# Designing a minibinder for ribonuclease VapC

The target is ribonuclease VapC from Terriglobia.

Target sequence, possibly a single domain: MSSLYFDTAYVGKCYLNEPDSATVRELARSAERVHTSALCIAEFSCALHRKVREGSLEQRDARKLADFFLEDVANETWNLVPVSDRILRQVDTLIRRLPKSLPLRTGDAIHIVSAIEAGFPEIWTNDRHLLAAAAHFGIKGRSV

Starting binder: RRRRLSRRERRRYRRRLRAALSVVDHGEDLFNDFDFGDSDNSDAQIDAYFAYLRAFFRALRYRRILAR

The two are predicted to dock like this:
């Protein structure tokens, strides 16, 4: 009951002070386990790099955050759903059923499928397109 | 990953969890507005924020270990 699924943006909020980060950290503290996709390793690295390019994060701090995150992965603080061949084939199935008016990026589709395949009734995200897409596939998108 | 904790190990993790939570509880208000992009940050302020993060993630880990 107290297991949650976070997309990468929600994982990132736990390390960075972005809007709602304090609330997201409290949510993570209340859970027995927090799951995300193994894709999160790549997405978090890219998100840190973007902040460095934008000037909102020094490169030495980005490296330290990245090292922290990888240590947390190794310590199983985050439970990772593998990006398997099965997950990727289910992404293809999901996208074929998505309304043509609804954009959904590859990473977001992987998160939705990963949450569904791991049996989660909800996915925590603040991404508008992910929230809208989740509703079509029987999983509830949630935001704090 | 697989074995049950001994009574001694469980007591150790409970103490560690309490210590980490003390740091987290004191730090929640103190670091709520911390911003890596602030040009006025000292190295000490940045190090203190990382210490808070370490305590936060240790608390998550210890609680999970104790739930086994």
């Amino acid at each position: 009951m107290s297991s949650l699924y976070f997309d990468t943006a929600y994982v990132g909020k736990c390390y960075l002070n972005e809007p709602d980060s304090a609330t997201v950290r409290e949510l993570a503290r209340s859970a027995e386990r927090v799951h995300t996709s193994a894709l999160c390793i790549a997405e978090f690295s890219c998100a840190l790099h973007r902040k460095v390019r934008e000037g909102s994060l020094e490169q030495r701090d980005a490296r330290k955050l990245a090292d922290f995150f990888l240590e947390d992965v190794a310590n199983e603080t985050w439970n990772l759903v593998p990006v398997s061949d099965r997950i990727l084939r289910q992404v293809d199935t999901l996208i074929r059923r998505l309304p043509k008016s609804l954009p959904l990026r590859t990473g977001d589709a992987i998160h939705i499928v990963s949450a569904i395949e791991a049996g989660f009734p909800e996915i925590w995200t603040n991404d508008r397109h992910l929230l809208a897409a989740a509703a079509h596939f029987g999983i509830k998108g949630r935001s704090v | 990953r697989r074995r049950r904790l001994s009574r001694r190990e469980r007591r150790r993790y409970r103490r560690r969890l309490r210590a980490a939570l003390s740091v987290v509880d004191h730090g929640e208000d103190l670091f709520n507005d911390f911003d890596f992009g602030d040009s006025d940050n000292s190295d000490a302020q940045i190090d203190a924020y990382f210490a808070y993060l370490r305590a936060f993630f240790r608390a998550l880990r210890y609680r999970r270990i104790l739930a086994r």

Every structure and binding outcome here is a computed prediction, and none has been measured.

Variant 1. The mutation p.Val24Ala likely makes the binder neither tighter nor looser than the template, meaning the best design so far. Val24, in the binder's first helix, rests against target Arg29, whereas the shorter alanine makes no lasting contact. That touch appears dispensable, and the starting design remains the template.

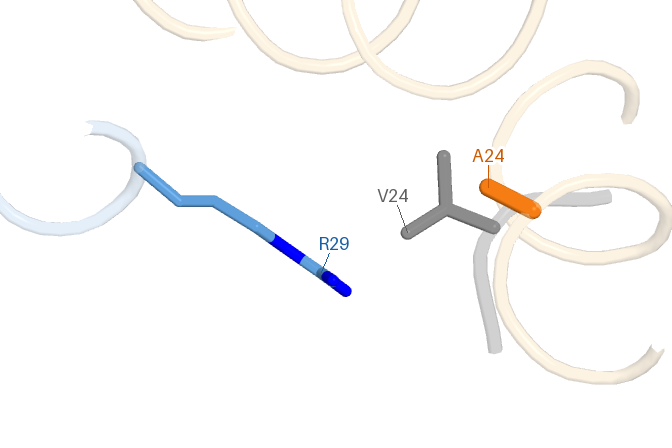
The p.Val24Ala site beside target Arg29, with the old side chain gray, the new one orange and target residues blue. The close-ups each come from a single predicted structure, whose polar contacts are dashed; the discussion ignores those that don't recur across predictions.

Variant 2. Judged against the template, the p.Arg61Leu variant's predicted hold on the target is firmer. Both side chains lie against target Asn75 from the binder's second helix. Leucine may suit the spot because it covers the surface with less flexibility and no charge to shield from water. Contacts also shift farther away, with binder Phe31 and Asn32 reaching target Arg25, so the cause is uncertain. This becomes the template.

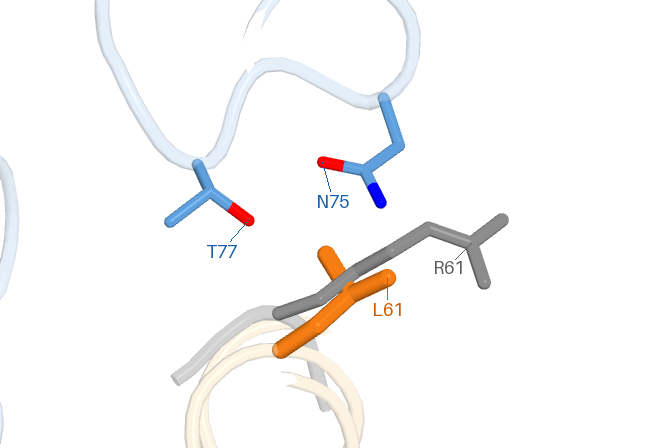
The p.Arg61Leu site with target Asn75 and Thr77.

Variant 3. Modeled here are p.Phe31Asn, p.Tyr49Trp and p.Arg54Lys, which together appear to impair binding. Binder Trp49 keeps the hydrogen bond to the target's Tyr15 backbone and adds packing on target Tyr15, Leu16 and Asn17. However, binder Asn31 gives up contact with target Arg25, and binder Lys54 lacks arginine's salt bridges to target Glu71 and Asp72. Those losses may outweigh the larger ring's gains.

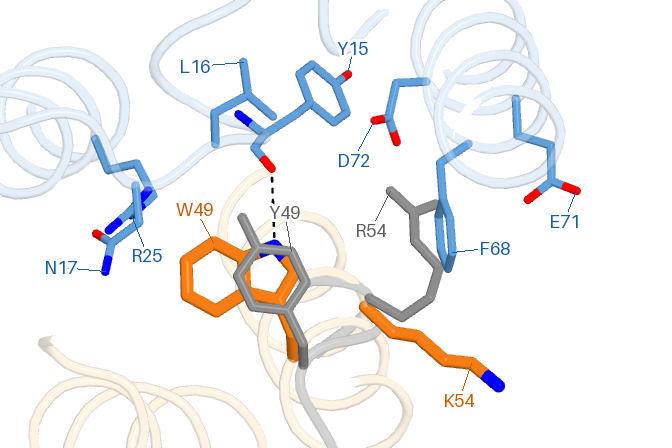
The p.Tyr49Trp and p.Arg54Lys sites with target Tyr15, Leu16, Asn17, Phe68, Glu71 and Asp72.

Variant 4. With p.Leu21Glu, the modeled complex seems just as tightly bound. Leu21, in the binder's first helix, has no stable partner, while glutamate forms a salt bridge with target Arg29. An exposed ion pair often gains little over contact with water, which could explain the result. The mutation is not kept.

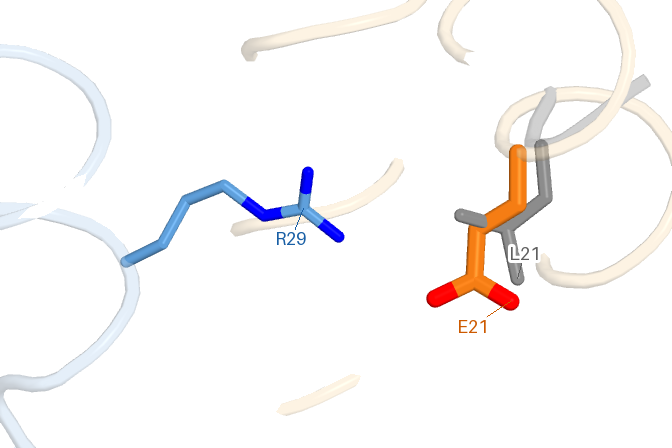
The p.Leu21Glu site with target Arg29.

Variant 5. It would seem that p.Phe31Trp, p.Phe57Tyr and p.Leu60Asn leave predicted affinity much lower. Binder Phe57 sits among target Cys14, Tyr15, Asp72, Thr77 and Trp78, but tyrosine leaves that pocket for target Asn75. Binder Asn60 only grazes target Ala28 and Arg29, where leucine packed, and binder Trp31 loses target Arg25. Packing suffers at every mutated site, so none can be singled out.

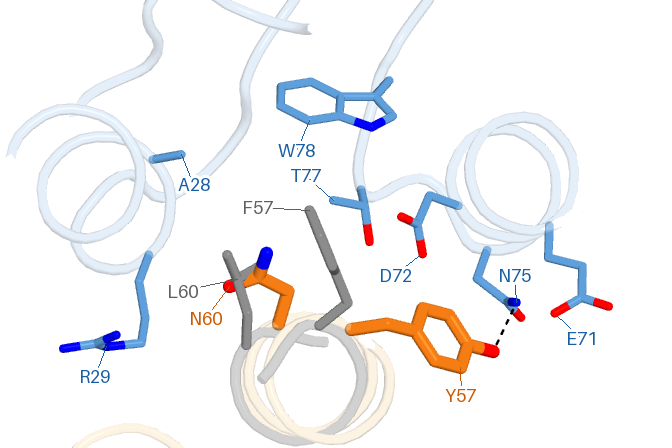
The p.Phe57Tyr and p.Leu60Asn sites with target Ala28, Arg29, Asp72, Asn75, Thr77 and Trp78.

Variant 6. Together, p.Gly37Gln, p.Phe56Ile and p.Leu61Arg likely make the binder looser than the template. Gln37, in the binder's loop, gains contact with target Ser56. Binder Phe56 lies against target Arg25 and Arg29, whose long side chains pair well with a flat ring, but isoleucine only brushes Arg25. Restoring binder Arg61 also reverses variant 2, so either change in the helix could contribute.

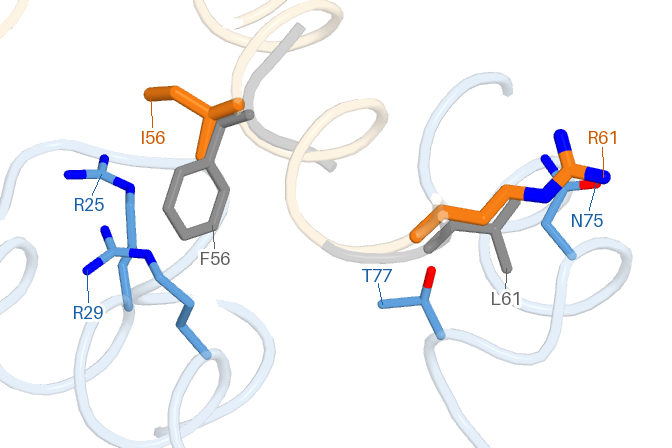
The p.Phe56Ile and p.Leu61Arg sites with target Arg25, Arg29, Asn75 and Thr77.

Variant 7. Compared with the template, the p.Phe57Arg variant's computed grip is looser. The arginine abandons the target's Cys14, Tyr15 and Trp78 pocket, leaning on target Phe68 and forming salt bridges with target Glu71 and Asp72. Binder Arg54 loses its bridges to those same acids. The new charge thus seems to displace an existing interaction while giving up nonpolar packing.

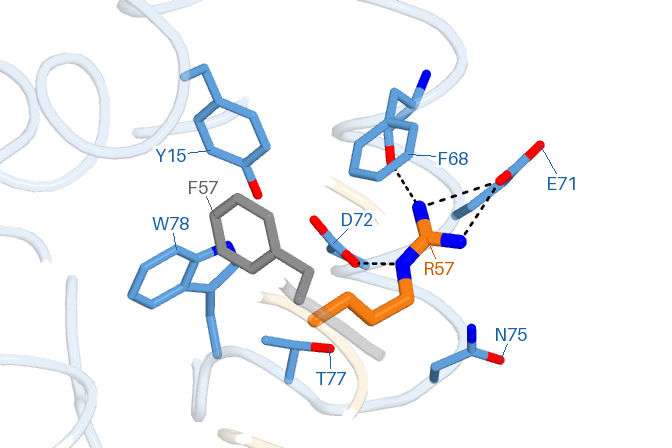
The p.Phe57Arg site with target Tyr15, Phe68, Glu71, Asp72 and Trp78.

Variant 8. This model combines p.Gly37His, p.Ile46Tyr and p.Phe57Tyr, and they appear to impair binding severely. Binder His37 and Tyr46 gain packing on target Ser56 and Asp61, respectively. Binder Tyr57 stays in the pocket this time, hydrogen bonding to the target's Cys14 backbone. Meanwhile, Phe36 in the binder's loop loses target Leu16 and Leu65, so the added bulk may be unseating a nonpolar anchor.

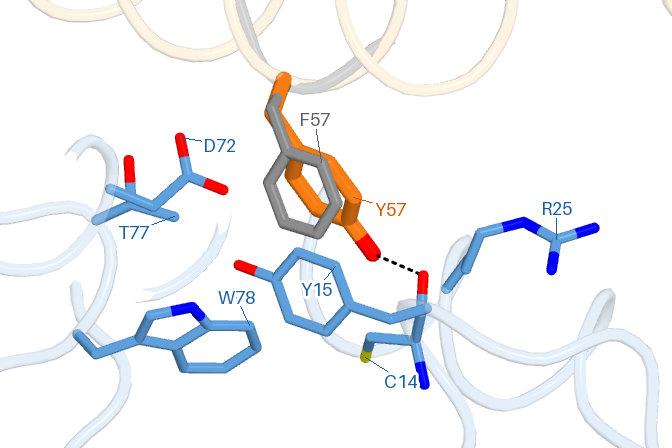
The p.Phe57Tyr site with target Cys14, Tyr15, Arg25, Asp72, Thr77 and Trp78.

Variant 9. With p.Phe57Pro, the predicted complex seems about as tightly bound as before. Of the pocket that binder Phe57 occupied, proline touches only target Asp72, and proline usually strains a helix. Binder Val24, Glu28 and Tyr52 gain contacts with target Arg29 or Arg25, but the contacts do not clearly explain this tolerance. The template keeps phenylalanine.

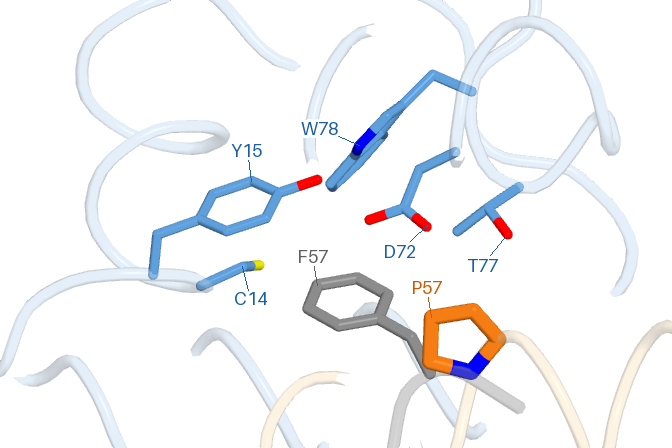
The p.Phe57Pro site with target Cys14, Tyr15, Asp72, Thr77 and Trp78.

Variant 10. It would seem that p.Arg2Leu, p.Asp43Arg and p.Arg64Leu leave computed affinity higher. Binder position 2 has no steady contact either way. Arg43, early in the binder's second helix, adds salt bridges to target Glu58 and Asp61, despite lying against the like-charged target Arg60. Near that helix's other end, Leu64 trades arginine's hydrogen bonds to the target backbone for packing on target Arg33. Better charge matching at both ends is plausible, though no mutation is tested alone. All three enter the template.

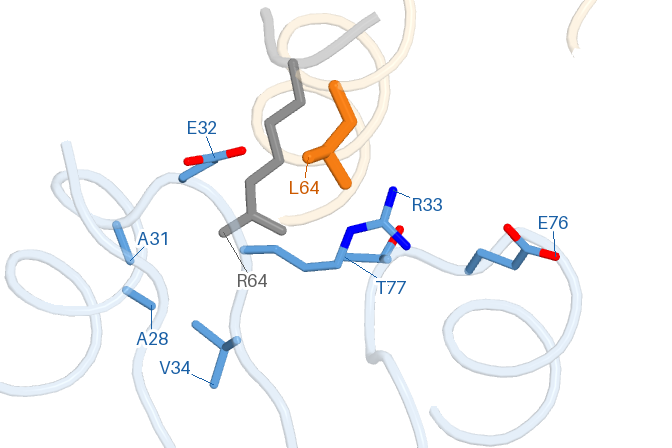
The p.Arg64Leu site with target Ala28, Ala31, Glu32, Arg33 and Thr77.

Variant 11. The combination of p.Leu21Glu, p.Gly37Ala and p.Phe57Pro likely makes a looser binder than the new template. Binder Glu21 only skims target Arg29, Ala37 adds contact with target Ser56, and Pro57 again touches only target Asp72. Binder Arg54 also loses its bridges to target Glu71 and Asp72. Mutations tolerated singly on an earlier template need not be tolerated together on this one.

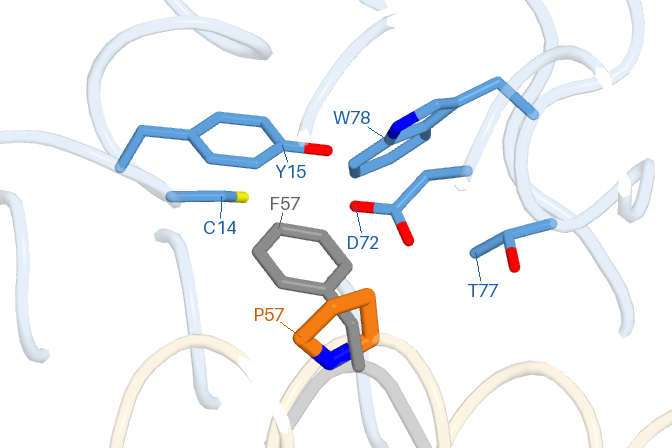
The p.Phe57Pro site with target Cys14, Tyr15, Asp72, Thr77 and Trp78.

Variant 12. Set against the template, the variant with p.Leu21Phe, p.Asp25Gly and p.Phe57Leu has a looser predicted hold. Binder Phe21 settles on target Arg29, while Gly25 loses aspartate's faint contact there. Binder Leu57 keeps target Tyr15 and Asp72 and gains Phe68, but misses Cys14 and Trp78. Altered pocket packing may matter, as may glycine's tendency to destabilize a helix.

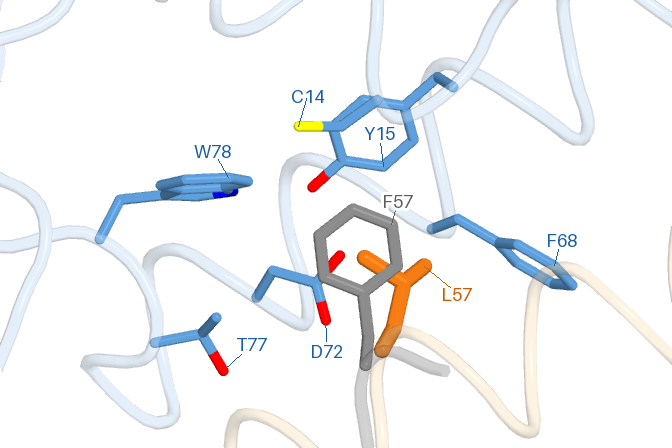
The p.Phe57Leu site with target Cys14, Tyr15, Phe68, Asp72 and Trp78.

Variant 13. Here the model carries p.Val23Ile, p.Gly37Ala and p.Ile46Val, which appear to leave binding unaffected. Binder position 23 stays off the interface, and position 46 remains marginal to target Asp61. Binder Ala37 preserves the backbone hydrogen bond to target Ser56 and adds a little packing. These conservative swaps at the edges change little, and none is kept.

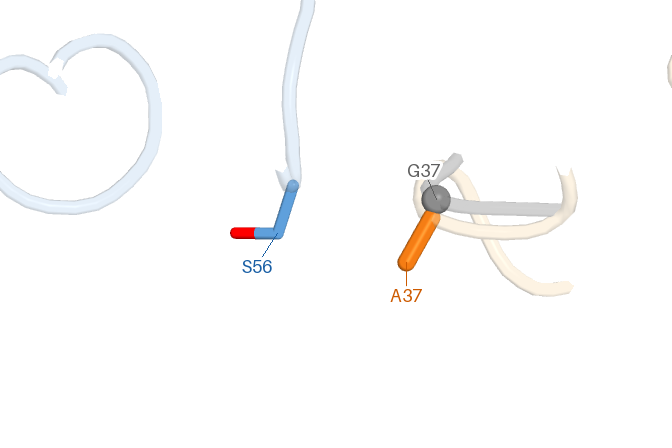
The p.Gly37Ala site with target Ser56.

Variant 14. With p.Phe50Gly, p.Arg54Met and p.Phe56Tyr, the complex is predicted to be far more loosely bound. No reliable binding arrangement emerges, so new contacts cannot be read. In the template, binder Phe50 covers target Asp61, Lys64, Leu65 and Phe68, while binder Arg54 bridges to target Glu71 and Asp72. Glycine removes the ring and methionine the charge, plausibly undermining the helix's central grip, though binder Tyr56 may contribute too.

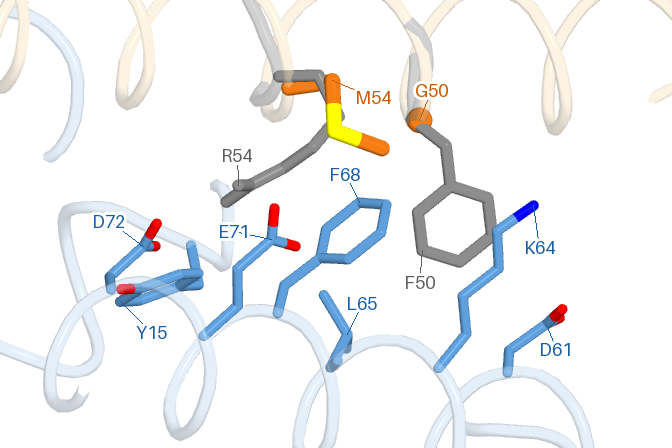
The p.Arg54Met and p.Phe50Gly sites, overlaid on the template's pose, with target Asp61, Lys64, Leu65, Phe68, Glu71 and Asp72.

Variant 15. It would seem that p.Gly37Ala alone leaves predicted affinity where it was. The binder's loop retains its backbone hydrogen bond to target Ser56, and the new methyl group rests on that residue. There is apparently room for alanine but little to gain, so glycine stays.

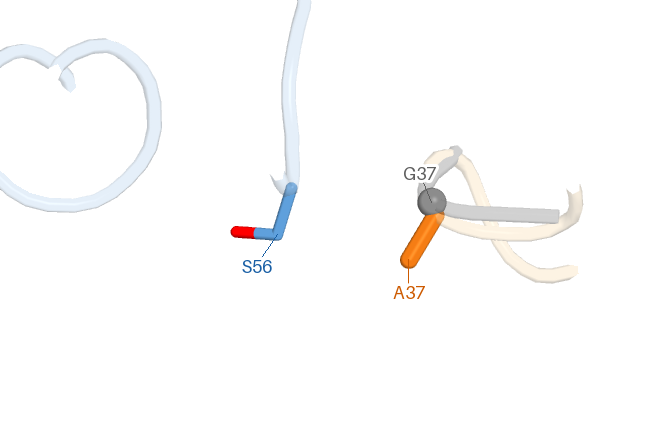
The p.Gly37Ala site next to target Ser56.

Variant 16. Introducing p.Ile46Val, p.Phe50Met and p.Phe56Met likely makes the binder looser than the template. Binder Val46 still hardly reaches target Asp61, and both methionines keep the partners of the rings they replace. Nearby, binder Leu53 loses target Phe68 and binder Phe57 loses target Cys14. Since Val46 was tolerated in variant 13, the likelier cause is that flexible methionine fits one or both sites less well than a rigid ring.

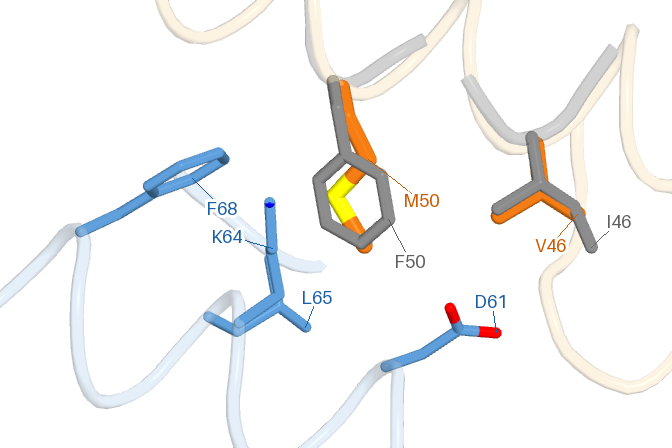
The p.Phe50Met and p.Ile46Val sites with target Asp61, Lys64, Leu65 and Phe68.

Variant 17. Relative to the template, the variant with p.Phe31Tyr, p.Leu53Tyr and p.Phe57Ser has a weaker modeled hold. Binder Tyr31 keeps the backbone hydrogen bond to target Asn17. Binder Tyr53 retains leucine's packing on target Tyr15 and Phe68, reaches Cys14, and hydrogen bonds to Tyr15 and Asp72. Binder Ser57 swaps its pocket packing for a hydrogen bond to target Asp72. Polar groups may repay their burial poorly in this largely nonpolar patch.

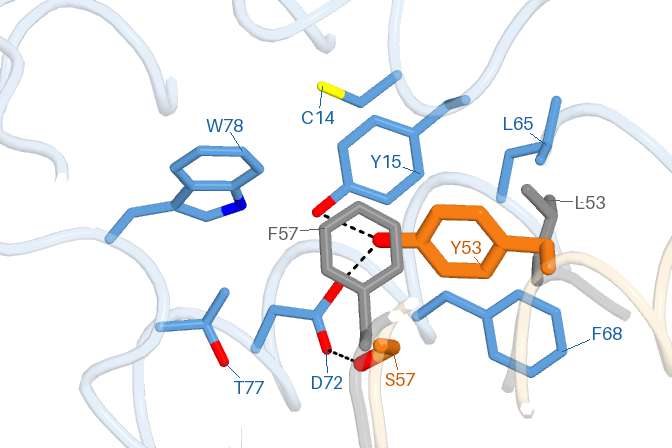
The p.Leu53Tyr and p.Phe57Ser sites with target Cys14, Tyr15, Phe68, Asp72 and Trp78.

Variant 18. The modeled mutations are p.Phe34Glu, p.Leu53Glu and p.Phe56Tyr, and they appear to impair binding drastically. The prediction finds no dependable placement for the binder. Binder Glu53 would put a charge where leucine meets target Tyr15 and Phe68, and Glu34 could disturb the binder loop that hydrogen bonds to target Asn17. Binder Tyr56 also appears in variant 14, but its own effect is never isolated.

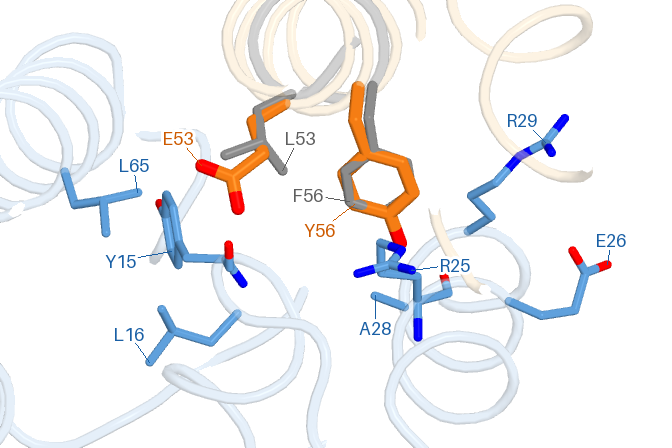
The p.Phe56Tyr and p.Leu53Glu sites, overlaid on the template's pose, with target Tyr15, Leu16, Arg25, Arg29 and Leu65.

The best design overall is variant 10, which carries p.Arg2Leu, p.Asp43Arg, p.Arg61Leu and p.Arg64Leu. It has a confidently modeled interface and is predicted to bind more tightly than the starting design.

Final binder: RLRRLSRRERRRYRRRLRAALSVVDHGEDLFNDFDFGDSDNSRAQIDAYFAYLRAFFRALLYRLILAR

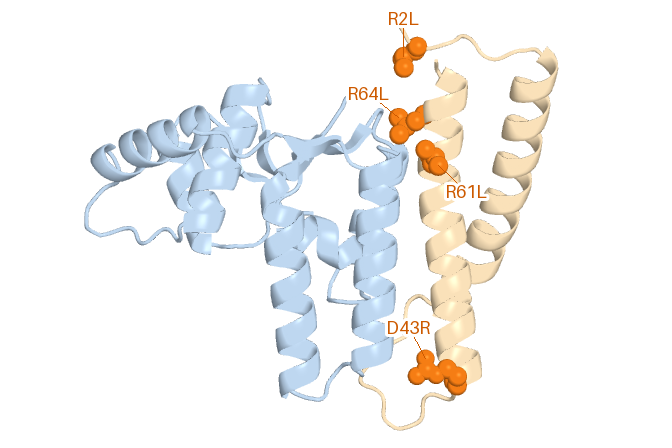
The whole final complex, with the target pale blue, the binder pale orange and side chains that differ from the start shown as orange spheres.

For this target, the predictions favor a nonpolar face on the binder's second helix: Phe50 over target Leu65 and Phe68, Leu53 against target Tyr15 and Phe68, Phe56 against target Arg25 and Arg29, and Leu60 beside target Arg29 and Thr77. Binder Phe57 suits the pocket of target Cys14, Tyr15 and Trp78, although proline matched it once. Binder Leu61, against target Asn75, is the only gain traced to a single mutation.

Around that face, the models favor binder Arg54 paired with target Glu71 and Asp72 and, on joint evidence, binder Arg43 near target Glu58 and Asp61 and Leu64 on target Arg33. The binder's loop contributes Phe36 against target Leu16 and Leu65, plus backbone hydrogen bonds to target Asn17 and Ser56, with glycine or alanine fitting binder position 37.

The predictions argue against arginine at binder position 57. Less certainly, because the mutations came in groups, they also disfavor polar groups on the nonpolar face, replacing Phe50 or Phe56, and added bulk at binder positions 37 and 46. Extra contacts from the binder's first helix to target Arg29 bring no predicted gain.